Client: My target is a BFN domain-containing protein from Atribacterota: MLKMKVQGLMFDQKNSMAVVVLIDEEEKRSLPIWIGLFEAQAILLGLQEVDTPRPLTHDLISSILQKLDTKLDKVVITNIVDNTFYALLYLKLNEQEVTVDSRPSDGIALALKTGAPIFISEEIMNSTTVAMGDIDDKEIEDFRKFLETLKPEDLQKYLGQDK

The starting design is a 66-residue minibinder: SPPTLEELVNTAMRINRRYGAPINIVADDIEEAALLLIARALALVNGLSPEEVRRYIEEVARELRQ

Modelled complex:
């Protein structure tokens, strides 16, 4: 299993969708996961450690686990079927391990609220992650110089691209 | 030849990682989100403060929606 952290979120307001981006601890691989807008908002609140006057759903779940002396030990994104990602919550109750099926979005939100680690399976790591290299000062300078030379009409062709 | 949008997004993500900046981009669609991510990376490499980066991204977003 590969340990992951949340790198960030991109929101598509028009389609009420978002992408959560996970990255491994060595920052060599990323995993983008499409999720719903409300699911992304829950993750964002966890990332920002925002306190609300009343507990939201994931706060409530975390409180229930705590009151039952149950620990969320880890969240594992296990597999993908027809472009849908699956996750398992690993709970520790009285020295026993219990697993619960979860959407990745709910697992991620709970992991952020409880401090539990997030992992991806070997299947996901080998088939679905995007390799990321380190960036050096020359690449950064080339990026800056390229973008500083763009004219407004050059940007129009990026706005019209599907990919 | 010029880089593709996907290549620019990959570079922007690597820049955000190096600068320790979480990615929190809101847009009307995913292409706009990608361009805002790129704009954020540019602001970071030019040394803008966190507040200056936020304001710059808001202005770019407004321009993209016109």
């Amino acid at each position: 299993m590969l340990k992951m952290k949340v790198q960030g979120l991109m929101f598509d307001q028009k389609n009420s969708m978002a992408v959560v981006v996970l990255i491994d601890e060595e920052e060599k691989r990323s995993l983008p996961i499409w999720i719903g807008l409300f699911e992304a908002q829950a993750i964002l609140l966890g990332l920002q450690e925002v306190d609300t006057p009343r507990p939201l759903t994931h706060d409530l779940i975390s409180s229930i686990l705590q009151k039952l002396d149950t620990k969320l030990d880890k969240v594992v994104i296990t597999n993908i079927v027809d472009n849908t990602f699956y996750a398992l919550l690993y709970l520790k109750l009285n020295e026993q391990e219990v697993t619960v099926d979860s959407r990745p979005s709910d697992g991620i939100a709970l992991a952020l609220k409880t401090g539990a680690p997030i992992f991806i399976s070997e299947e996901i790591m080998n088939s679905t992650t995007v390799a990321m290299g380190d960036i050096d000062d020359k690449e950064i300078e080339d990026f800056r110089k390229f973008l500083e030379t763009l004219k407004p009409e050059d940007l129009q062709k990026y706005l019209g691209q599907d990919k | 030849s010029p880089p593709t949008l996907e290549e620019l997004v990959n570079t922007a993500m690597r820049i955000n990682r190096r600068y320790g900046a979480p990615i929190n981009i809101v847009a009307d669609d995913i292409e706009e989100a990608a361009l805002l991510l790129i704009a954020r990376a540019l602001a970071l490499v030019n040394g803008l403060s966190p507040e200056e980066v936020r304001r710059y991204i808001e202005e770019v977003a407004r321009e993209l929606r016109q």

What does the site look like?

Consultant: The binder's strand, residues 23 to 27, pairs backbone to backbone with target Gln7 through Gln13. Its first two helices meet a hydrophobic surface including target Ile140, Phe143, Phe146 and Leu147, while arginines on helix 1 reach the target loop around Gly133. All structures and outcomes here come from computational prediction, not measurement. Each design is built on and compared with the template, the best design so far.

Client: What does Ile25Phe + Ala27Thr do?

Consultant: It comes out far behind in the prediction. The original strand residues make backbone hydrogen bonds with target Leu9, Phe11 and Gln13, whereas the variant has no reliable placement. The larger side chains may crowd the paired strands.

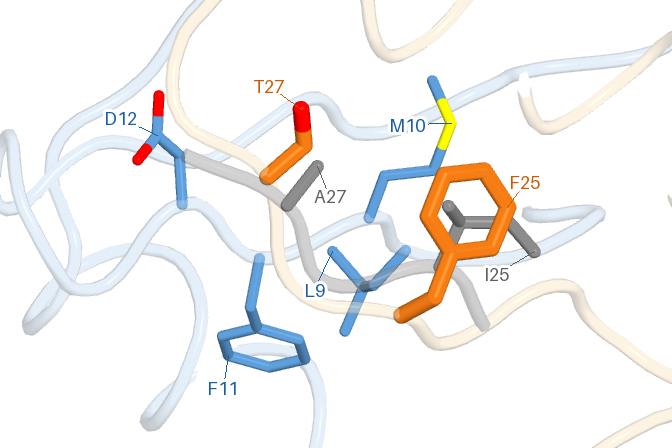
Ile25Phe + Ala27Thr, with old side chains in gray, new ones in orange and target Leu9 through Asp12 in blue. These views use one predicted model apiece and draw its polar contacts as dashes; some don't hold up in repeat predictions, and the text doesn't count them.

Client: And Thr11Ile + Ala27Pro?

Consultant: That is expected to hurt badly. Thr11, on helix 1, rests against target Phe143, and Ala27 pairs with target Phe11 and Gln13. No convincing complex remains. Proline lacks the backbone NH used in strand pairing, making it a suspect, though neither change is isolated.

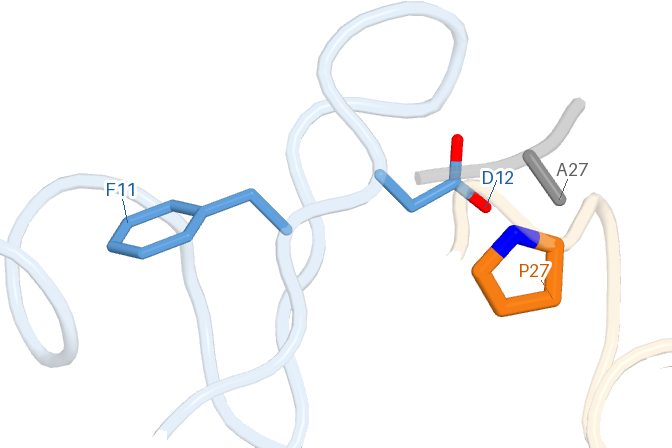
Ala27Pro beside target Phe11 and Asp12.

Client: What about Asn16Met + Asn24Leu + Val45Ile?

Consultant: It comes out far ahead in the prediction and becomes the template. On the strand, Asn24 only grazes the target, while Leu24 nestles against target Phe11 and Leu44. On helix 2, Ile45 keeps valine's contacts with target Ile140 and Arg144, adding Phe143 and a backbone hydrogen bond to Arg144. Position 16, on helix 1, has no lasting contact either way. More buried hydrophobic surface plausibly explains the joint gain.

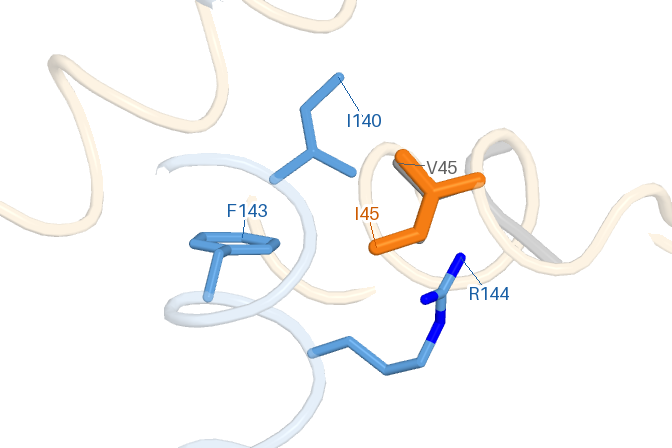
Val45Ile among target Ile140, Phe143 and Arg144.

Client: How does Arg17His + Ile45Gln fare?

Consultant: It underperforms severely in silico, with no dependable pose. Arg17, on helix 1, forms salt bridges with target Glu27 and Asp134, which the shorter, mostly neutral histidine is unlikely to reproduce. Glutamine puts a polar amide where Ile45 meets target Ile140 and Phe143. Either could be responsible.

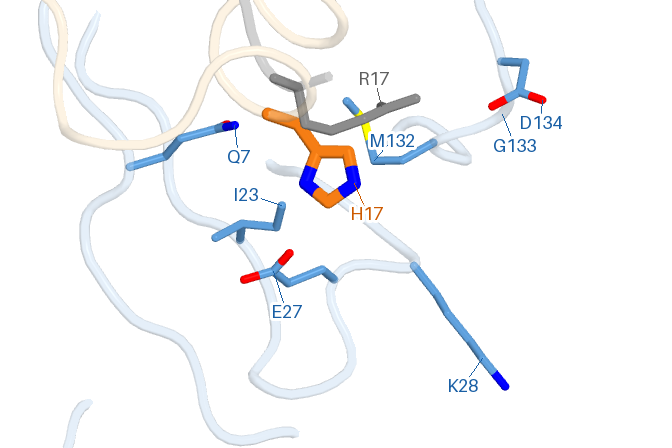
Arg17His near target Ile23, Glu27, Met132 and Asp134.

Client: What happens with Thr11Ser + Ile23Ala?

Consultant: The design is far inferior by the score. Ser11 still touches target Phe143. On the strand, however, Ala23 keeps only the backbone bond to target Leu9, losing isoleucine's bond to Gln7 and its packing against Gln7, Gly8 and Met10. That suggests a loosened strand end.

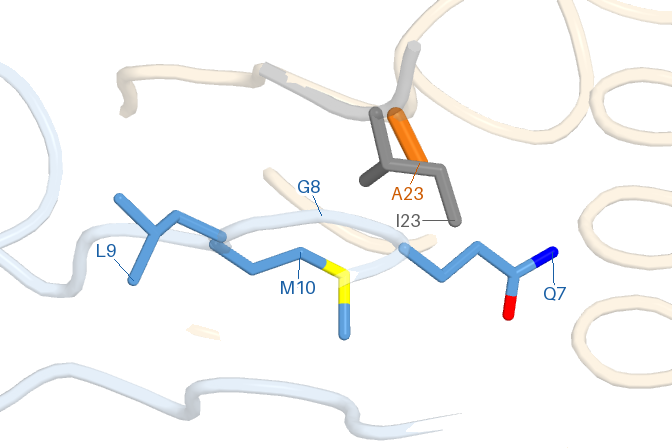
Ile23Ala alongside target Gln7 through Met10.

Client: And Ile23Val + Ile30Asp + Asn46Asp?

Consultant: This is predicted to be very harmful, and the binder's position becomes uncertain. Besides shortening residue 23, it adds charges on helix 2, where Ile30 lies against target Met10 and Trp34 and Asn46 hydrogen-bonds to target Arg144. Burying Asp30 against nonpolar groups could be costly.

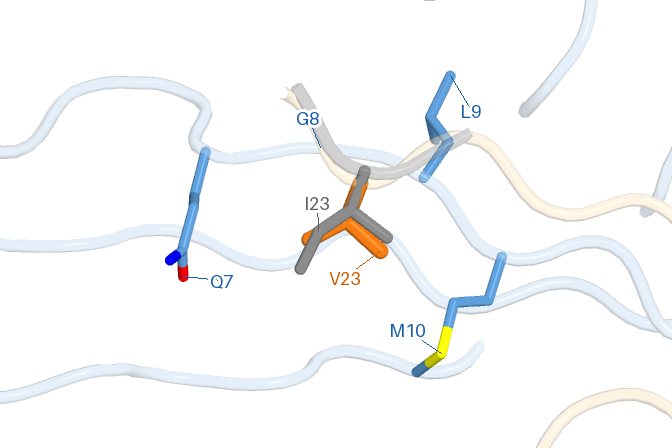
Ile23Val beside target Gln7 through Met10.

Client: What of Thr11Tyr + Ala41Trp + Asn46Met?

Consultant: It falls far behind in the prediction, without a credible complex. Thr11 and helix 2's Ala41 both touch target Phe143, so large rings may not fit there. Methionine also lacks the amide with which Asn46 can bond to target Arg144.

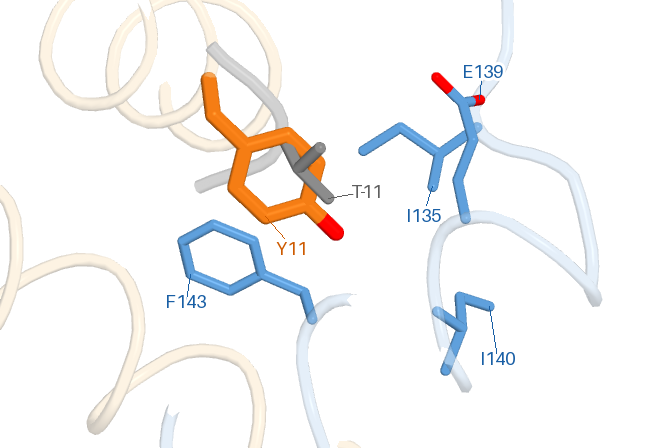
Thr11Tyr near target Ile135, Glu139, Ile140 and Phe143.

Client: How about Asp28Asn + Leu35Lys + Ile45Ala?

Consultant: That is expected to hurt. Loop residue 28 keeps its backbone bond to target Lys14. On helix 2, Lys35 still meets target Leu159 but brings a charge to a nonpolar contact, while Ala45 loses target Phe143 and only skims Ile140 and Arg144. Poorer hydrophobic packing is a likely cause.

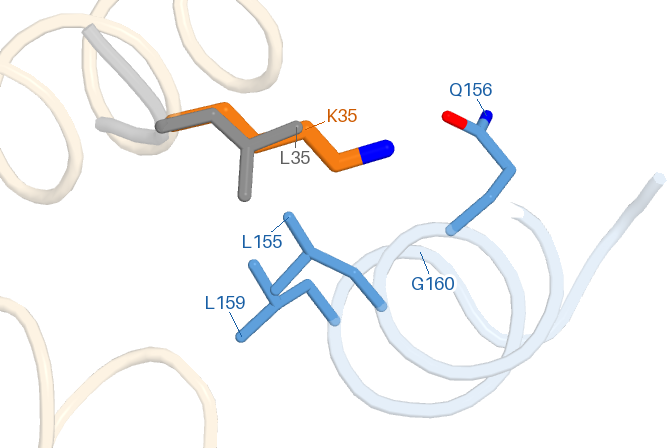
Leu35Lys near target Leu155, Gln156 and Leu159.

Client: What does Asn10Glu + Ile23Val give?

Consultant: It underperforms in silico. On helix 1, Glu10 loses asparagine's hydrogen bond to the backbone of target Ala131. Val23 still touches target Gln7 and pairs with Leu9, but gives up the Gln7 backbone bond and the contacts with Gly8 and Met10. Either position may account for the drop.

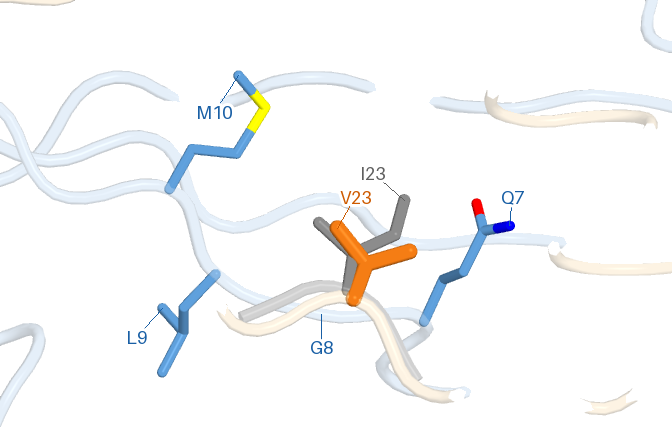
Ile23Val with target Gln7, Gly8, Leu9 and Met10.

Client: And Pro3Trp + Glu63Val?

Consultant: The pair is predicted to be harmless but no better, so the template stays. In the opening loop, Trp3 keeps proline's contacts with target Phe146 and Tyr158 and adds Asp142 and Phe143, while binder Pro2 loses its contact. Position 63, on helix 3, merely brushes target Gln156 either way.

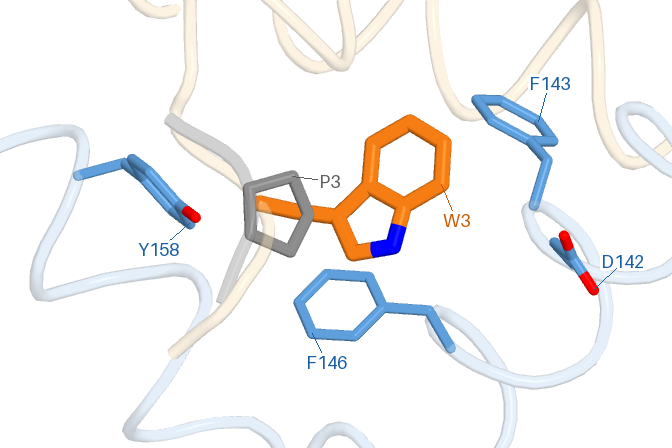
Pro3Trp with target Asp142, Phe143, Phe146 and Tyr158.

Client: What about Ile15Tyr + Leu64His?

Consultant: It is far inferior by the score and cannot be placed with confidence. Ile15, on helix 1, sits against target Ile135 and Phe143, where tyrosine may be too bulky. Leu64, on helix 3, bonds to target Gln156 through its backbone, so the effect of histidine is harder to judge.

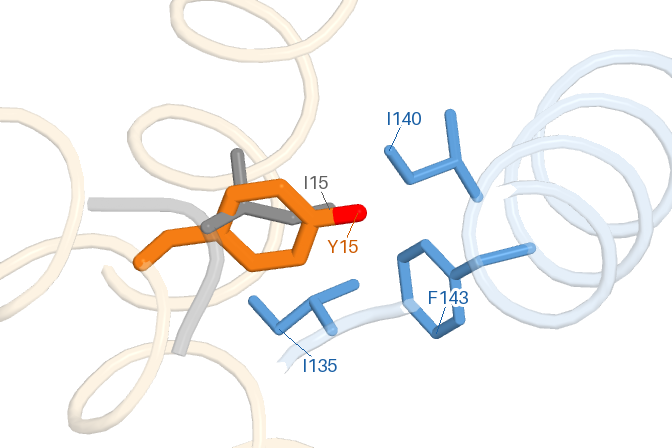
Ile15Tyr among target Ile135, Ile140 and Phe143.

Client: How does Ala27Gly + Leu42Phe do?

Consultant: It outperforms the template in silico and replaces it. Gly27 preserves the pairing with target Phe11 and Gln13. On helix 2, Phe42 retains leucine's contacts with target Arg144 and Leu147 and extends to Glu148. The ring may cover that helix more fully, though the glycine could also contribute.

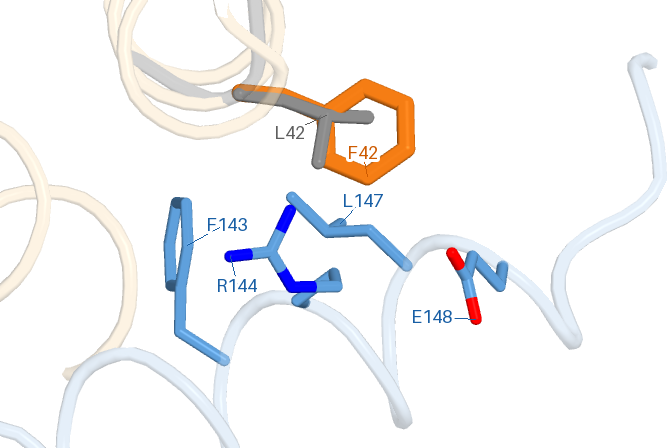
Leu42Phe beside target Arg144, Leu147 and Glu148.

Client: And Arg18Ala + Asp28Leu?

Consultant: That comes out about level in the prediction and is not kept. Arg18, on helix 1, contacts target Ile135 and Ile140 and forms a salt bridge with Asp137, whereas Ala18 scarcely reaches Ile135. Leu28 retains the backbone bond to target Lys14. The contacts don't explain why the loss is tolerated.

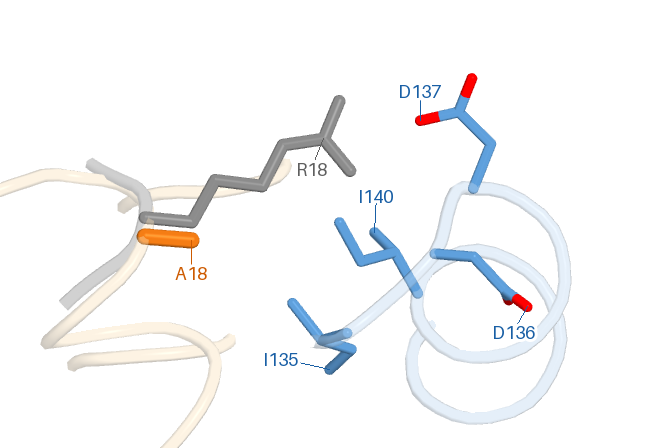
Arg18Ala near target Ile135, Asp137 and Ile140.

Client: What happens with Ile15Leu + Asp29Pro + Ile45Phe?

Consultant: It is expected to hurt greatly, and no trustworthy pose emerges. Ile15 and Ile45 both meet target Phe143. Their replacements remain hydrophobic, so shape may matter. Asp29 hardly contacts the target, but proline could distort its loop.

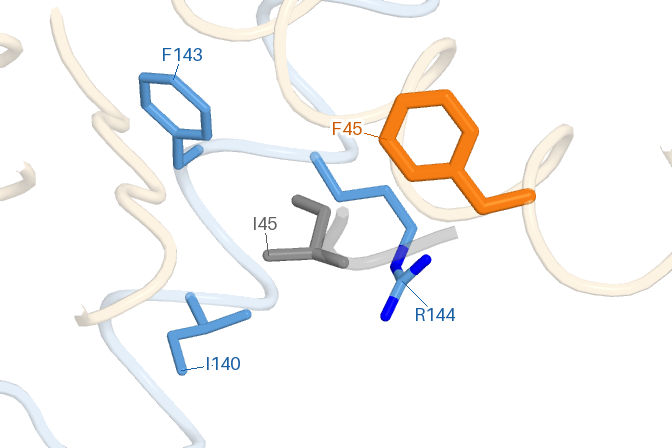
Ile45Phe, overlaid on the template's pose, with target Ile140, Phe143 and Arg144.

Client: What of Pro3Met + Glu63Tyr?

Consultant: By the score it roughly ties, leaving the template unchanged. Met3 meets target Phe146 and Tyr158 as proline does, and Tyr63 rests on target Pro152 as Glu63 does in this template. Both positions appear permissive.

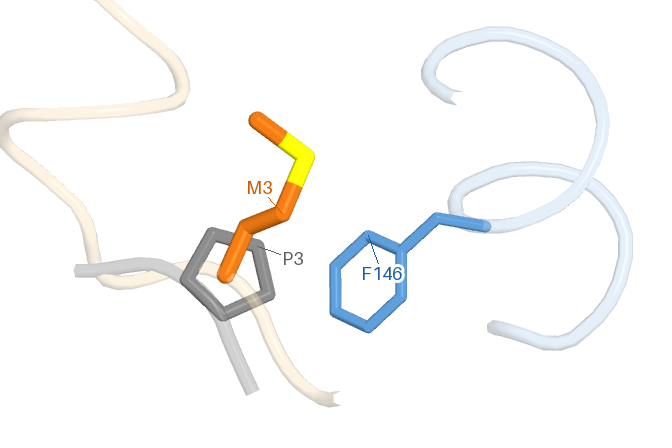
Pro3Met beside target Phe146.

Client: How about Leu8Val + Ile23Gln?

Consultant: That is predicted to be very harmful, with no well-defined complex. Leu8, on helix 1, spans target Phe143, Phe146 and Tyr158, an aromatic cluster valine may be too short to fill. Glutamine, meanwhile, replaces a strand-favoring isoleucine beside target Gln7.

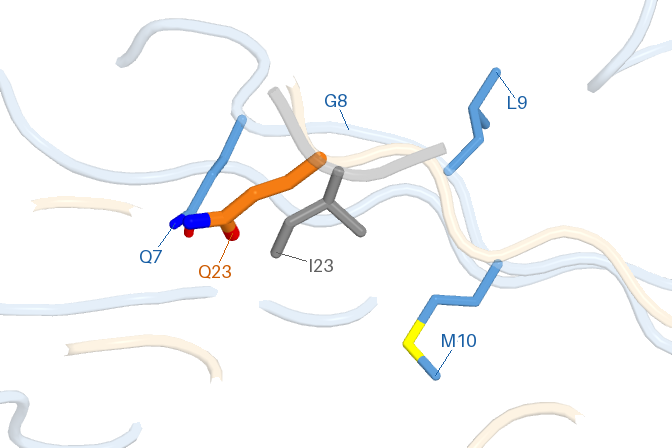
Ile23Gln, overlaid on the template's pose, with target Gln7 through Met10.

Client: And Arg17Leu + Ile57Met?

Consultant: It is predicted to be helpful and becomes the template. Leu17 keeps arginine's packing against target Gln7, Ile23 and Glu27, while losing the Met132 contact and hydrogen bonds to the backbone of Glu27 and Gly133. Nonpolar packing may suffice here, without the cost of partly burying a charge. Position 57, on helix 3, has no persistent target contact before or after, but could affect the binder's fold.

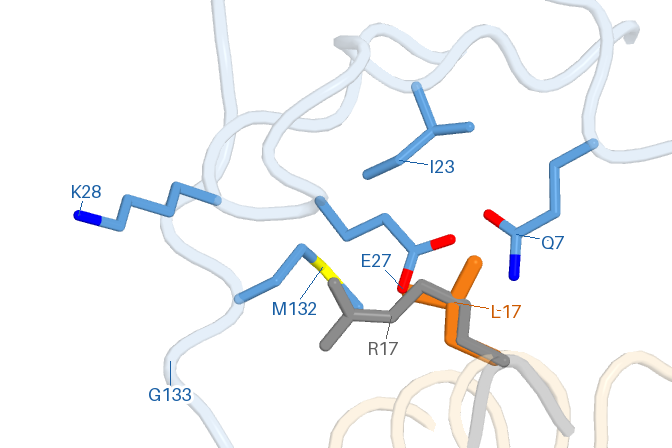
Arg17Leu near target Gln7, Ile23, Glu27 and Met132.

Client: Which design is best overall?

Consultant: The one carrying Asn16Met + Arg17Leu + Asn24Leu + Ala27Gly + Leu42Phe + Val45Ile + Ile57Met. It comes out far ahead of the start, with a confidently predicted interface: SPPTLEELVNTAMRIMLRYGAPILIVGDDIEEAALLLIARAFALINGLSPEEVRRYMEEVARELRQ

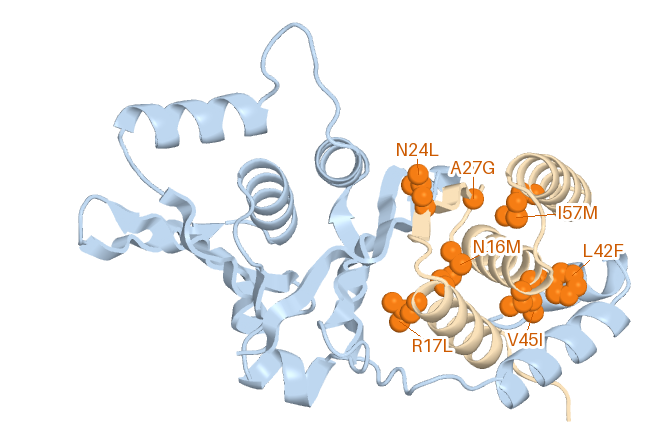
The final complex, with the target in pale blue, the binder in pale orange and side chains that differ from the start as orange spheres.

Client: So what does this target want from a binder?

Consultant: The changes come in groups, so individual preferences are inferences. The predictions favor a strand paired with target Gln7 through Gln13, with isoleucine at binder positions 23 and 25, leucine at 24 and a tiny residue at 27. They also favor closely fitted side chains around target Phe143: binder Leu8, Ile15 and Ile45, with small residues at 11 and 41. Binder Leu17, Ile30, Leu35 and Phe42 extend the nonpolar surface, while positions 3, 18, 28 and 63 look tolerant.

The predictions argue against bulk or proline at 25 and 27, trimming Ile23 or Ile45, large rings at 11, 15, 41 or 45, and charged or polar groups at 30, 35 or 45.